Engineer: Which surface of the target, a PD-(D/E)XK nuclease family transposase from the Terrabacteria group, does this 72-residue minibinder cover?

Target: MLDKFLFDEAMDDPENVKTMLDIILSKKTNLKHPPQTEKEQRTSTDNRQIRLDVYAMDEDDVIYEVEAQKENTHNLPKRSLLYQGIIDSKLLPPGVIDFNLLNEVLIVLITPFDLFGYDLYRYTFQMRCEEVPELKLDDGATRIFLNTRGKHPE

Starting binder: MTRHERLVKLARRFARNSVRLMAKYYPEKFPENFDDDDVEEIVDEIQAEVGESNFLLKFFNLTIRFMWEFEQ

Structure prediction before any mutation:
């Protein structure tokens, strides 16, 4: 049995999902649809089936994907990349050429260990230009890692 | 109501719901006659551990950790 049973039970209540998102984002979210829990997904390149813990969309068409991962499988950064790719692959129908139609996507992984070793509660990643570090690519992709054993604010 | 007060209310609500689920699925780990006052006491203990800075996210993180450690 996976050892995140209580988290999964909490996410079966749409009000708990909304409350969680409001907390993580420090703002009121207005969800467009009831959140989807344990949403099944397939990759665009094979029949690999991936089950998402929480998938939600707000009224601004921002997509939130939240995963609780209790075990450190030592591949979580790349798993977050895969989740981004699966979500993006389904956002543009074939033949659509206006890539500005891609939704903003926030991937949140919640872990009971510190992936990065700085004792922060939260690590937020967005693509930045190496030559001009203050320049964000602003491609709408954000990955957030929550460290439930964190000791320090952002 | 201030933004801070609203956010604290949210964090407490999530914690109460989490504690209620713990009692529902693991009743043998709780005293008999566990009631809403007992729930509030546990939530107060989590809140006290958070302290004063970056309260909302730390409160949420501690609630998640508490649930996971409880299941061990």
């Amino acid at each position: 049995m996976l050892d995140k049973f209580l988290f999964d039970e909490a996410m079966d209540d749409p009000e708990n999902v909304k409350t969680m998102l409001d907390i993580i984002l420090s703002k009121k979210t207005n969800l467009k649809h009831p959140p989807q829990t344990e949403k099944e997904q397939r990759t665009s390149t094979d029949n690999r089936q991936i089950r998402l813990d929480v998938y939600a969309m707000d009224e601004d068409d921002v997509i939130y994907e939240v995963e609780a991962q209790k075990e450190n499988t030592h591949n979580l950064p790349k798993r977050s990349l895969l989740y981004q790719g699966i979500i993006d692959s389904k956002l543009l129908p074939p033949g659509v050429i206006d890539f500005n139609l891609l939704n903003e996507v926030l991937i949140v992984l919640i872990t009971p260990f510190d992936l990065f070793g700085y004792d922060l509660y939260r690590y937020t990643f967005q693509m930045r230009c190496e030559e001009v570090p203050e320049l964000k690519l602003d491609d709408g992709a954000t990955r957030i890692f929550l460290n439930t054993r964190g000791k320090h604010p952002e | 109501m201030t933004r801070h007060e609203r956010l604290v209310k949210l964090a407490r609500r999530f914690a109460r719901n989490s504690v209620r689920l713990m009692a529902k699925y693991y009743p043998e780990k709780f005293p008999e006659n566990f009631d809403d006052d007992d729930v509030e006491e546990i939530v107060d203990e989590i809140q006290a551990e958070v302290g004063e800075s970056n309260f909302l996210l730390k409160f949420f993180n501690l609630t998640i950790r508490f649930m996971w450690e409880f299941e061990q």

Analyst: A largely hydrophobic face with charged edges. Binder helix 1 follows the target's mostly helical stretch from Phe5 to Ser26, while helix 3 also reaches the target's strands and loops around Ile110, Tyr121 and Thr148. All structures and outcomes here are computed, not measured.

Engineer: With the start as the current lead, evaluate Arg13Phe plus Arg65Trp.

Analyst: It probably underperforms by a wide margin. In the lead, binder Arg13 on helix 1 hydrogen-bonds to target Thr19, and Arg65 on helix 3 rests against target Thr148 and Arg149. Rigid aromatics may suit these polar spots poorly, but the candidate cannot be placed reliably, and neither substitution can be blamed alone.

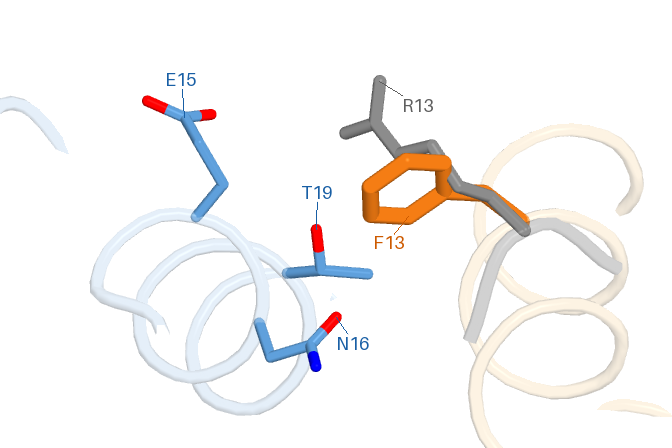
Arg13Phe overlaid on the earlier pose, with the old side chain gray, the new one orange, and target Glu15, Asn16 and Thr19 blue. Dashes in these pictures mark polar contacts in a single prediction; some don't hold up in repeat predictions, and the text doesn't count them.

Engineer: Rate Arg3Tyr as positive, negative or null for affinity.

Analyst: Null, most likely. On helix 1, tyrosine preserves arginine's hydrogen bond to the backbone of target Ser26, adds one to neighbouring Lys27 and lies against both. Packing lost farther along the helix may offset this.

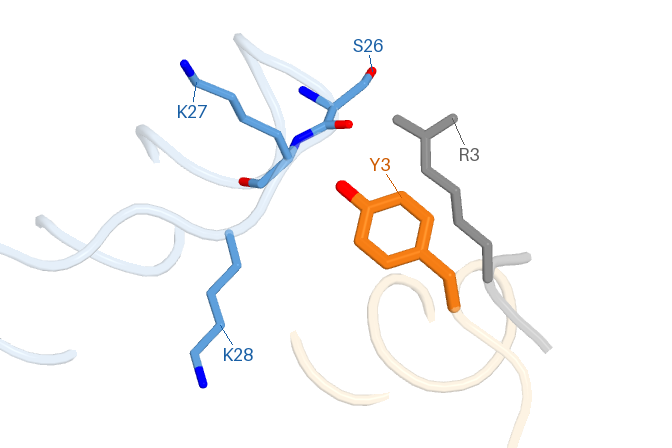
Arg3Tyr beside target Ser26, Lys27 and Lys28.

Engineer: Were the binder to carry Arg65Lys, how would it fare?

Analyst: Likely on par with the current lead. Lysine meets target Thr148 and Arg149 as arginine does. The close approach of like charges disappears, without evident benefit, so the start remains the lead.

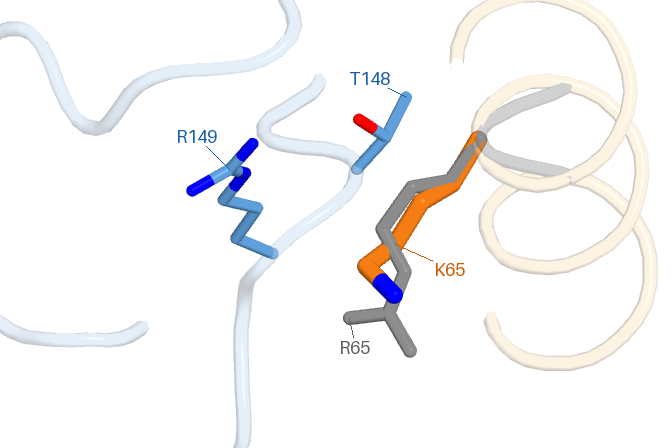
Arg65Lys with target Thr148 and Arg149.

Engineer: Does a candidate with Lys58Met, Arg65Trp and Trp68Gln bind more tightly or more loosely?

Analyst: Far more loosely, by prediction. In the lead's helix 3, Lys58 contacts target Tyr121, Arg65 meets target Thr148 and Arg149, and Trp68 spreads across target Ala68, Lys70 and Ile110 through Pro112. No dependable structure emerges for the candidate. Arg65Trp appears in both steep declines, which makes it suspect without isolating it.

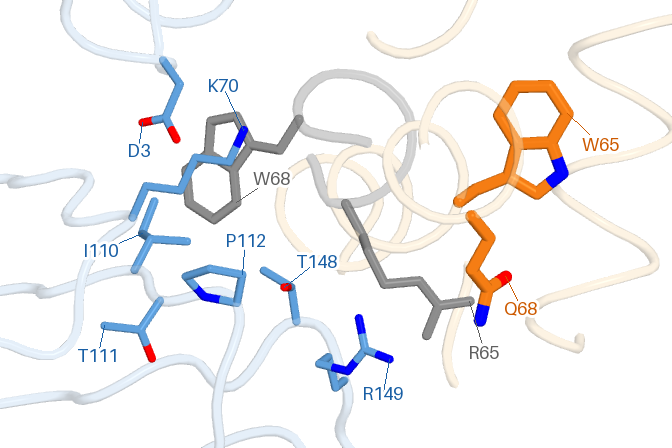
Trp68Gln and Arg65Trp overlaid on the earlier pose, near target Lys70, Ile110, Pro112, Thr148 and Arg149.

Engineer: How should Asn61Leu rank against the current lead?

Analyst: Far above it in predicted binding, and it becomes the lead. Binder Asn61, on helix 3, hydrogen-bonds to the backbone of target Tyr121 and Asn147. Leucine gives up those bonds and nestles against target Tyr121, Leu146 and Thr148. Burying an amide means stripping away its water, a cost that hydrogen bonds may not repay, so this site plausibly prefers a nonpolar group. Binder Arg6 also gains a salt bridge to target Asp22.

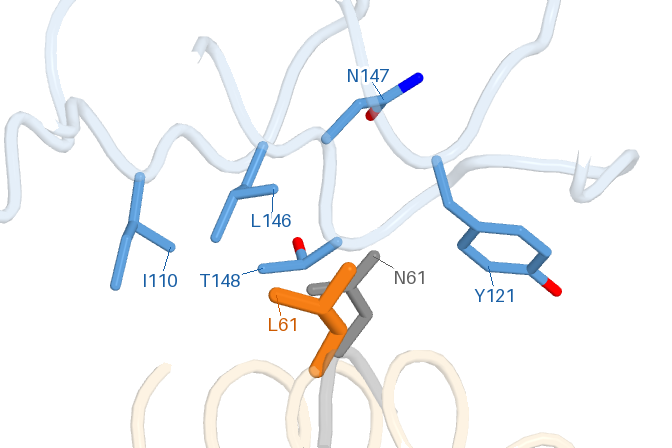
Asn61Leu among target Ile110, Tyr121, Leu146, Asn147 and Thr148.

Engineer: What happens to binding with Phe55Asp?

Analyst: It probably improves, and the substitution is kept. Phenylalanine, in the binder loop before helix 3, leans on target Tyr121 and Pro153, whereas aspartate only grazes them. The contacts do not explain the gain, though aspartate often stabilizes the beginning of a helix.

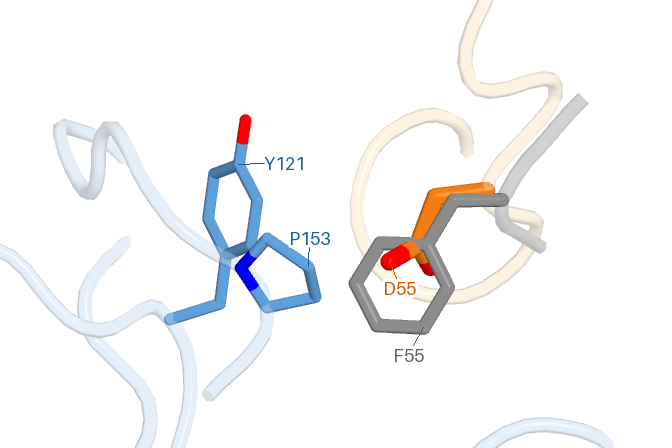
Phe55Asp near target Tyr121 and Pro153.

Engineer: Evaluate Arg3Leu together with Phe60Leu.

Analyst: The pair probably outperforms the current lead, and both carry forward. Binder position 3 trades its hydrogen bond to target Ser26 for packing against target Lys27. On helix 3, Leu60 retains phenylalanine's contacts with target Met20 and Ile23 and also reaches Ile24. A closer nonpolar fit may help, but the credit cannot be divided.

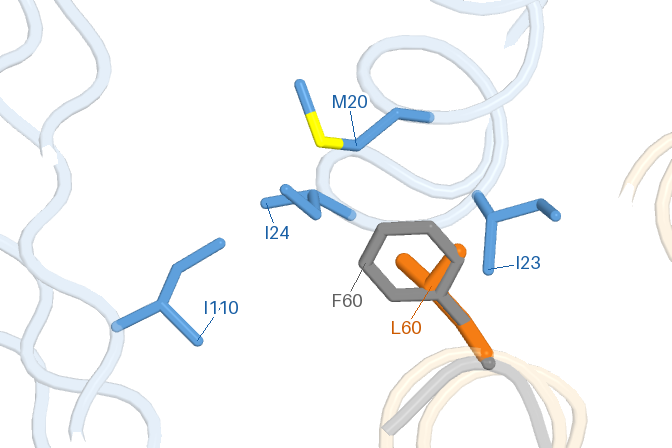
Phe60Leu facing target Met20, Ile23, Ile24 and Ile110.

Engineer: Is Phe70Val positive, negative or null?

Analyst: Most likely null, so it is set aside. Near the end of helix 3, valine settles against target Leu6, which phenylalanine hardly reaches. Binder Glu71 gains a salt bridge to target Lys70 while binder Glu69 loses one to target Arg149, perhaps an even exchange.

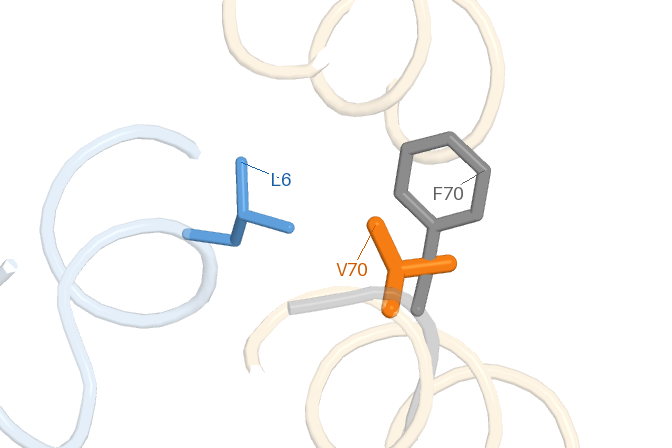
Phe70Val beside target Leu6.

Engineer: How would the binder fare with Leu3Arg, Met22Ala and Leu60Phe?

Analyst: Likely on par with the current lead, which stays. Binder Arg3 loses the packing against target Lys27, Ala22 on helix 1 largely lets go of target Leu6, and binder Phe60 drops target Ile24. This undoes both recently adopted substitutions without clear cost, which the contacts leave unexplained.

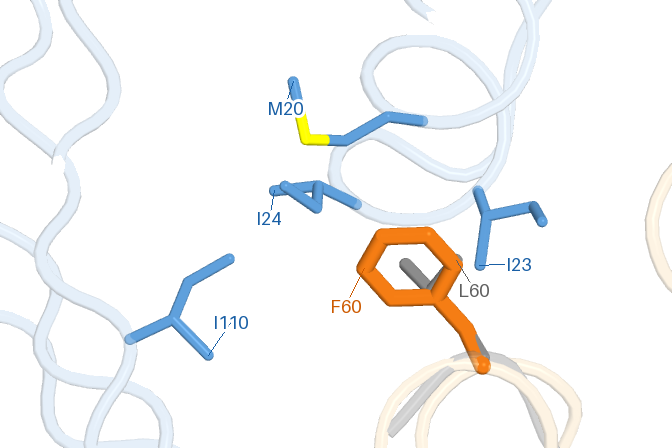
Leu60Phe with target Met20, Ile23, Ile24 and Ile110.

Engineer: Is binding tighter or looser with Lys58Arg and Trp68Asp?

Analyst: Neither; it is expected to be about the same. Binder Arg58 lies on target Tyr121, as lysine does. Binder Asp68 surrenders tryptophan's broad footprint, including target Ile110 through Pro112, but forms a salt bridge with target Lys70. Charge pairing may compensate for the lost packing. Neither substitution is kept.

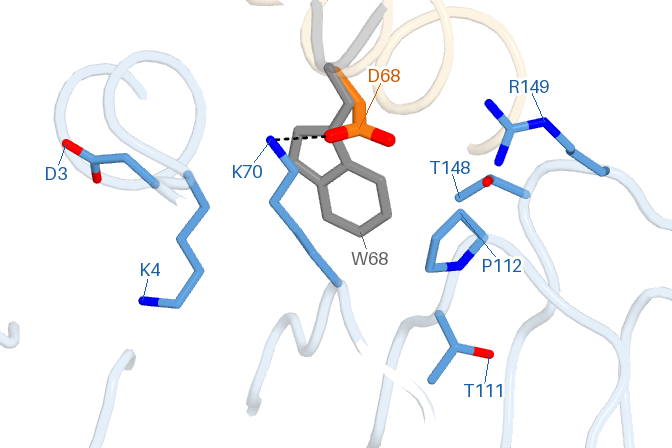
Trp68Asp near target Lys4, Lys70, Thr111, Pro112 and Thr148.

Engineer: Where does Leu60Phe rank by itself?

Analyst: Level with the current lead in the predictions, so leucine stays. Phenylalanine holds target Met20 and Ile23 but misses Ile24. This hydrophobic patch seems to accept either an aromatic or a branched side chain.

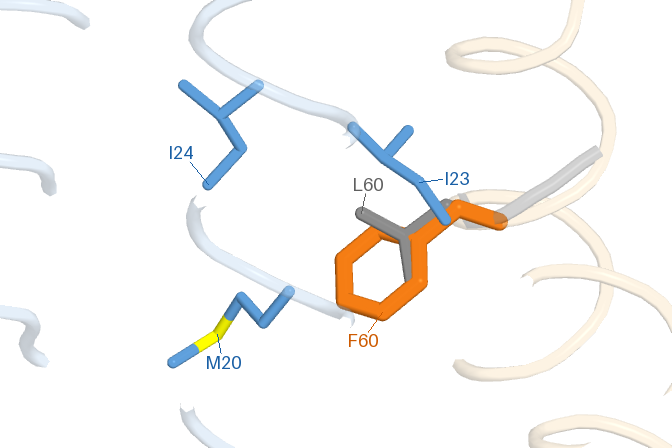
Leu60Phe against target Met20, Ile23 and Ile24.

Engineer: What happens when Leu56Pro, Leu60Phe and Phe70Val come together?

Analyst: Binding probably improves, and all three enter the lead. Binder Phe60 exchanges target Ile24 for Met11. Binder positions 56 and 70 only skim target Ile23 and Leu6, respectively, before and after. Since Leu60Phe and Phe70Val each look neutral alone, the gain may come from proline or from the combination. Position 56 begins helix 3, where proline's restricted backbone can be favorable.

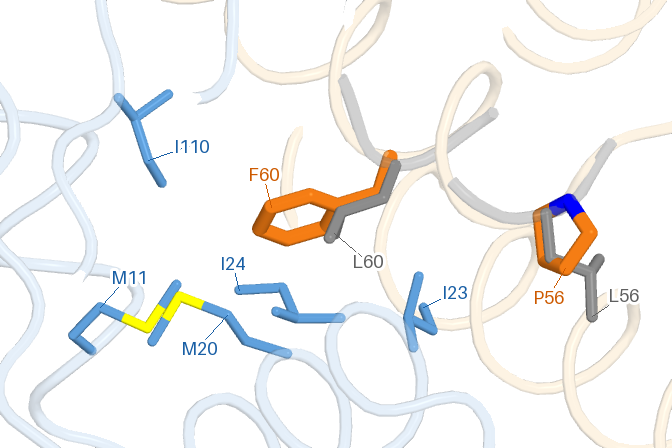
Leu60Phe and Leu56Pro with target Met11, Met20, Ile23 and Ile24.

Engineer: Evaluate Ile64Val against this lead.

Analyst: It probably matches it and is not adopted. Valine is one carbon smaller, yet from the middle of helix 3 it still touches target Phe7 and Thr148, which apparently suffices.

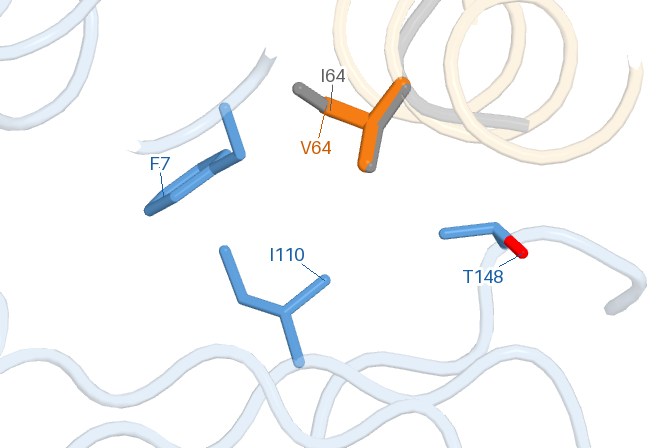
Ile64Val among target Phe7, Ile110 and Thr148.

Engineer: Rate Leu21Phe, Phe60Leu and Glu71Phe together for affinity.

Analyst: Strongly negative, most likely. At the end of helix 3, binder Glu71 hydrogen-bonds to the backbone of target Phe5 and Leu6 and pairs with target Lys70. Phenylalanine can do neither and lies against target Leu2 and Asp3 instead. Binder Phe21, on helix 1, loses target Ala10, and binder Leu60 swaps target Met11 for Ile24. A carboxylate suits the exposed backbone amides where a target helix begins, so losing it is a plausible cause, though not an isolated one.

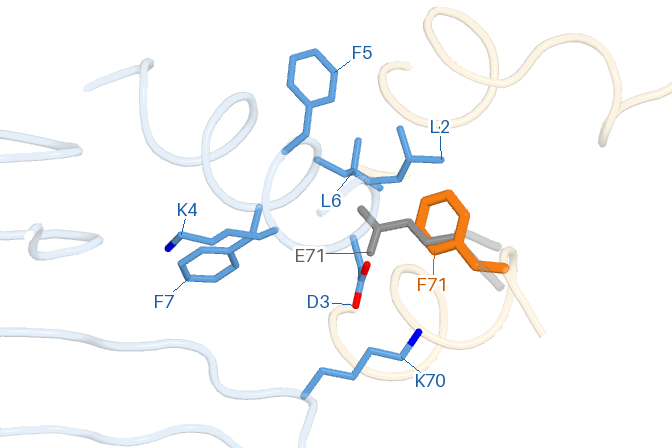
Glu71Phe beside target Leu2 through Phe7 and Lys70.

Engineer: Were the binder to carry Phe14Asn, how would it do?

Analyst: Likely as well as the current lead, which stands. From helix 1, phenylalanine covers target Ala10, Met11 and Asn16, while asparagine merely brushes target Thr19. The ring seems to contribute less than its contacts suggest.

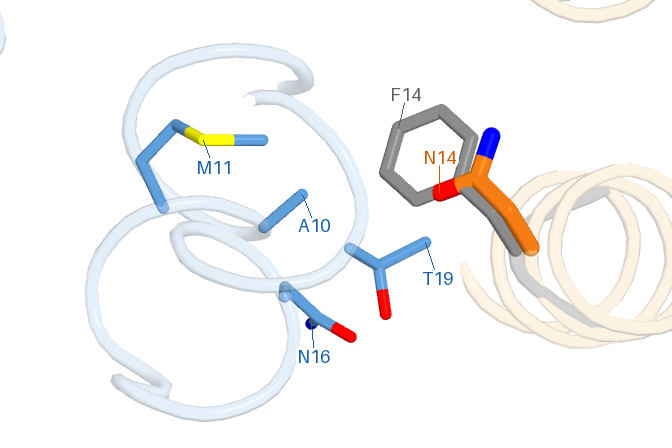
Phe14Asn near target Ala10, Met11, Asn16 and Thr19.

Engineer: Do Met22Ala and Met67Leu tighten or loosen binding?

Analyst: Neither, as modelled, and they are not retained. Binder Ala22 again falls almost out of reach of target Leu6, while Leu67 on helix 3 maintains methionine's contact with that residue. Other binder side chains surround it, possibly making Met22 dispensable.

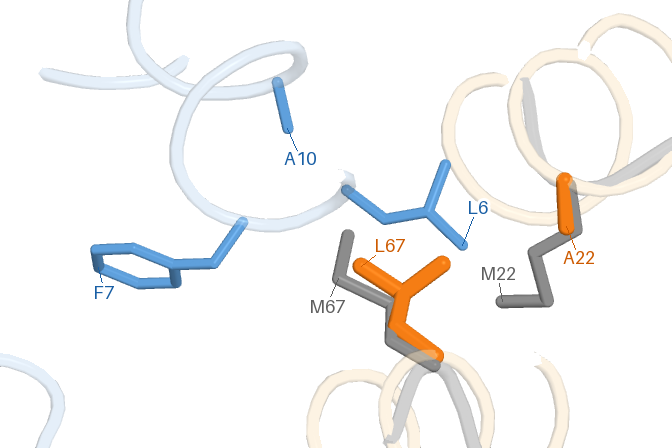
Met67Leu and Met22Ala around target Leu6, Phe7 and Ala10.

Engineer: How should Leu21Ile with Lys58Arg be ranked?

Analyst: Level in computed binding, leaving the lead unchanged. Binder Ile21 keeps target Glu9 and Ala10 but loses Leu6, and binder Arg58 stays against target Tyr121. Both substitutions preserve side-chain character, which may explain the tolerance.

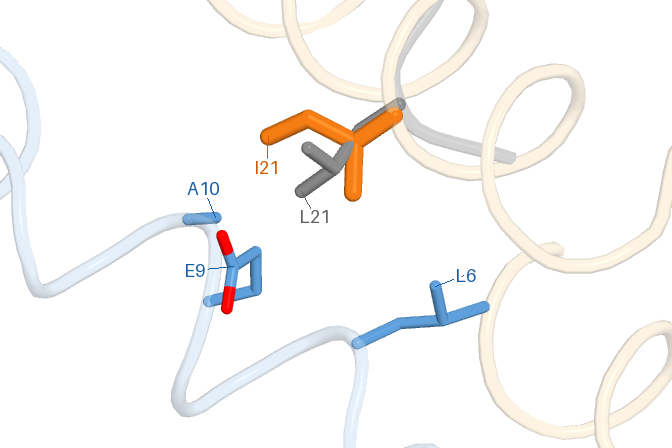
Leu21Ile with target Leu6, Glu9 and Ala10.

Engineer: What does Tyr25Met do to binding?

Analyst: It probably stays level, so tyrosine remains. At the end of helix 1, the ring spans target Phe5, Leu6 and Glu9, and methionine retains the latter two. Binder Glu71 also loses its hydrogen bond to target Phe5, suggesting that this particular bond is expendable.

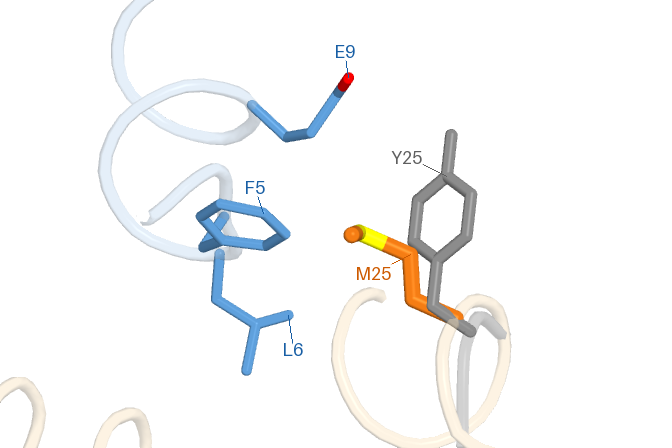
Tyr25Met beside target Phe5, Leu6 and Glu9.

Engineer: Which candidate ranks highest overall?

Analyst: The one carrying Arg3Leu, Phe55Asp, Leu56Pro, Asn61Leu and Phe70Val, with position 60 back at phenylalanine. It is predicted to bind far better than the start, with a confidently modelled interface.

Its sequence: MTLHERLVKLARRFARNSVRLMAKYYPEKFPENFDDDDVEEIVDEIQAEVGESNDPLKFFLLTIRFMWEVEQ

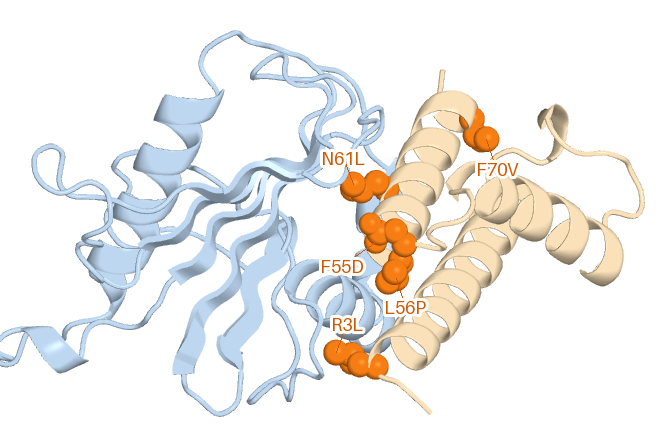
The whole final complex, with the target pale blue, the binder pale orange and side chains that differ from the start as orange spheres.

Engineer: What does this target want from a binder?

Analyst: The predictions favor a hydrophobic face on helix 3. The clearest preference is leucine at binder position 61, against target Tyr121, Leu146 and Thr148. Around it sit binder Leu57, phenylalanine or leucine at 60, and isoleucine or valine at 64. Leading into that helix, aspartate is favored at 55, and possibly proline at 56. Position 68 accepts a broad tryptophan or, alongside binder Arg58, an aspartate paired with target Lys70.

Helix 1 supplies more forgiving packing, with an aliphatic residue at 21, tyrosine or methionine at 25, and room for smaller side chains at 14 and 22. The predictions also favor keeping glutamate at binder position 71, next to the target's backbone and Lys70. They argue against replacing the binder's charged Arg13, Arg65 or Glu71 with bulky aromatics, although that warning rests entirely on candidates with several substitutions.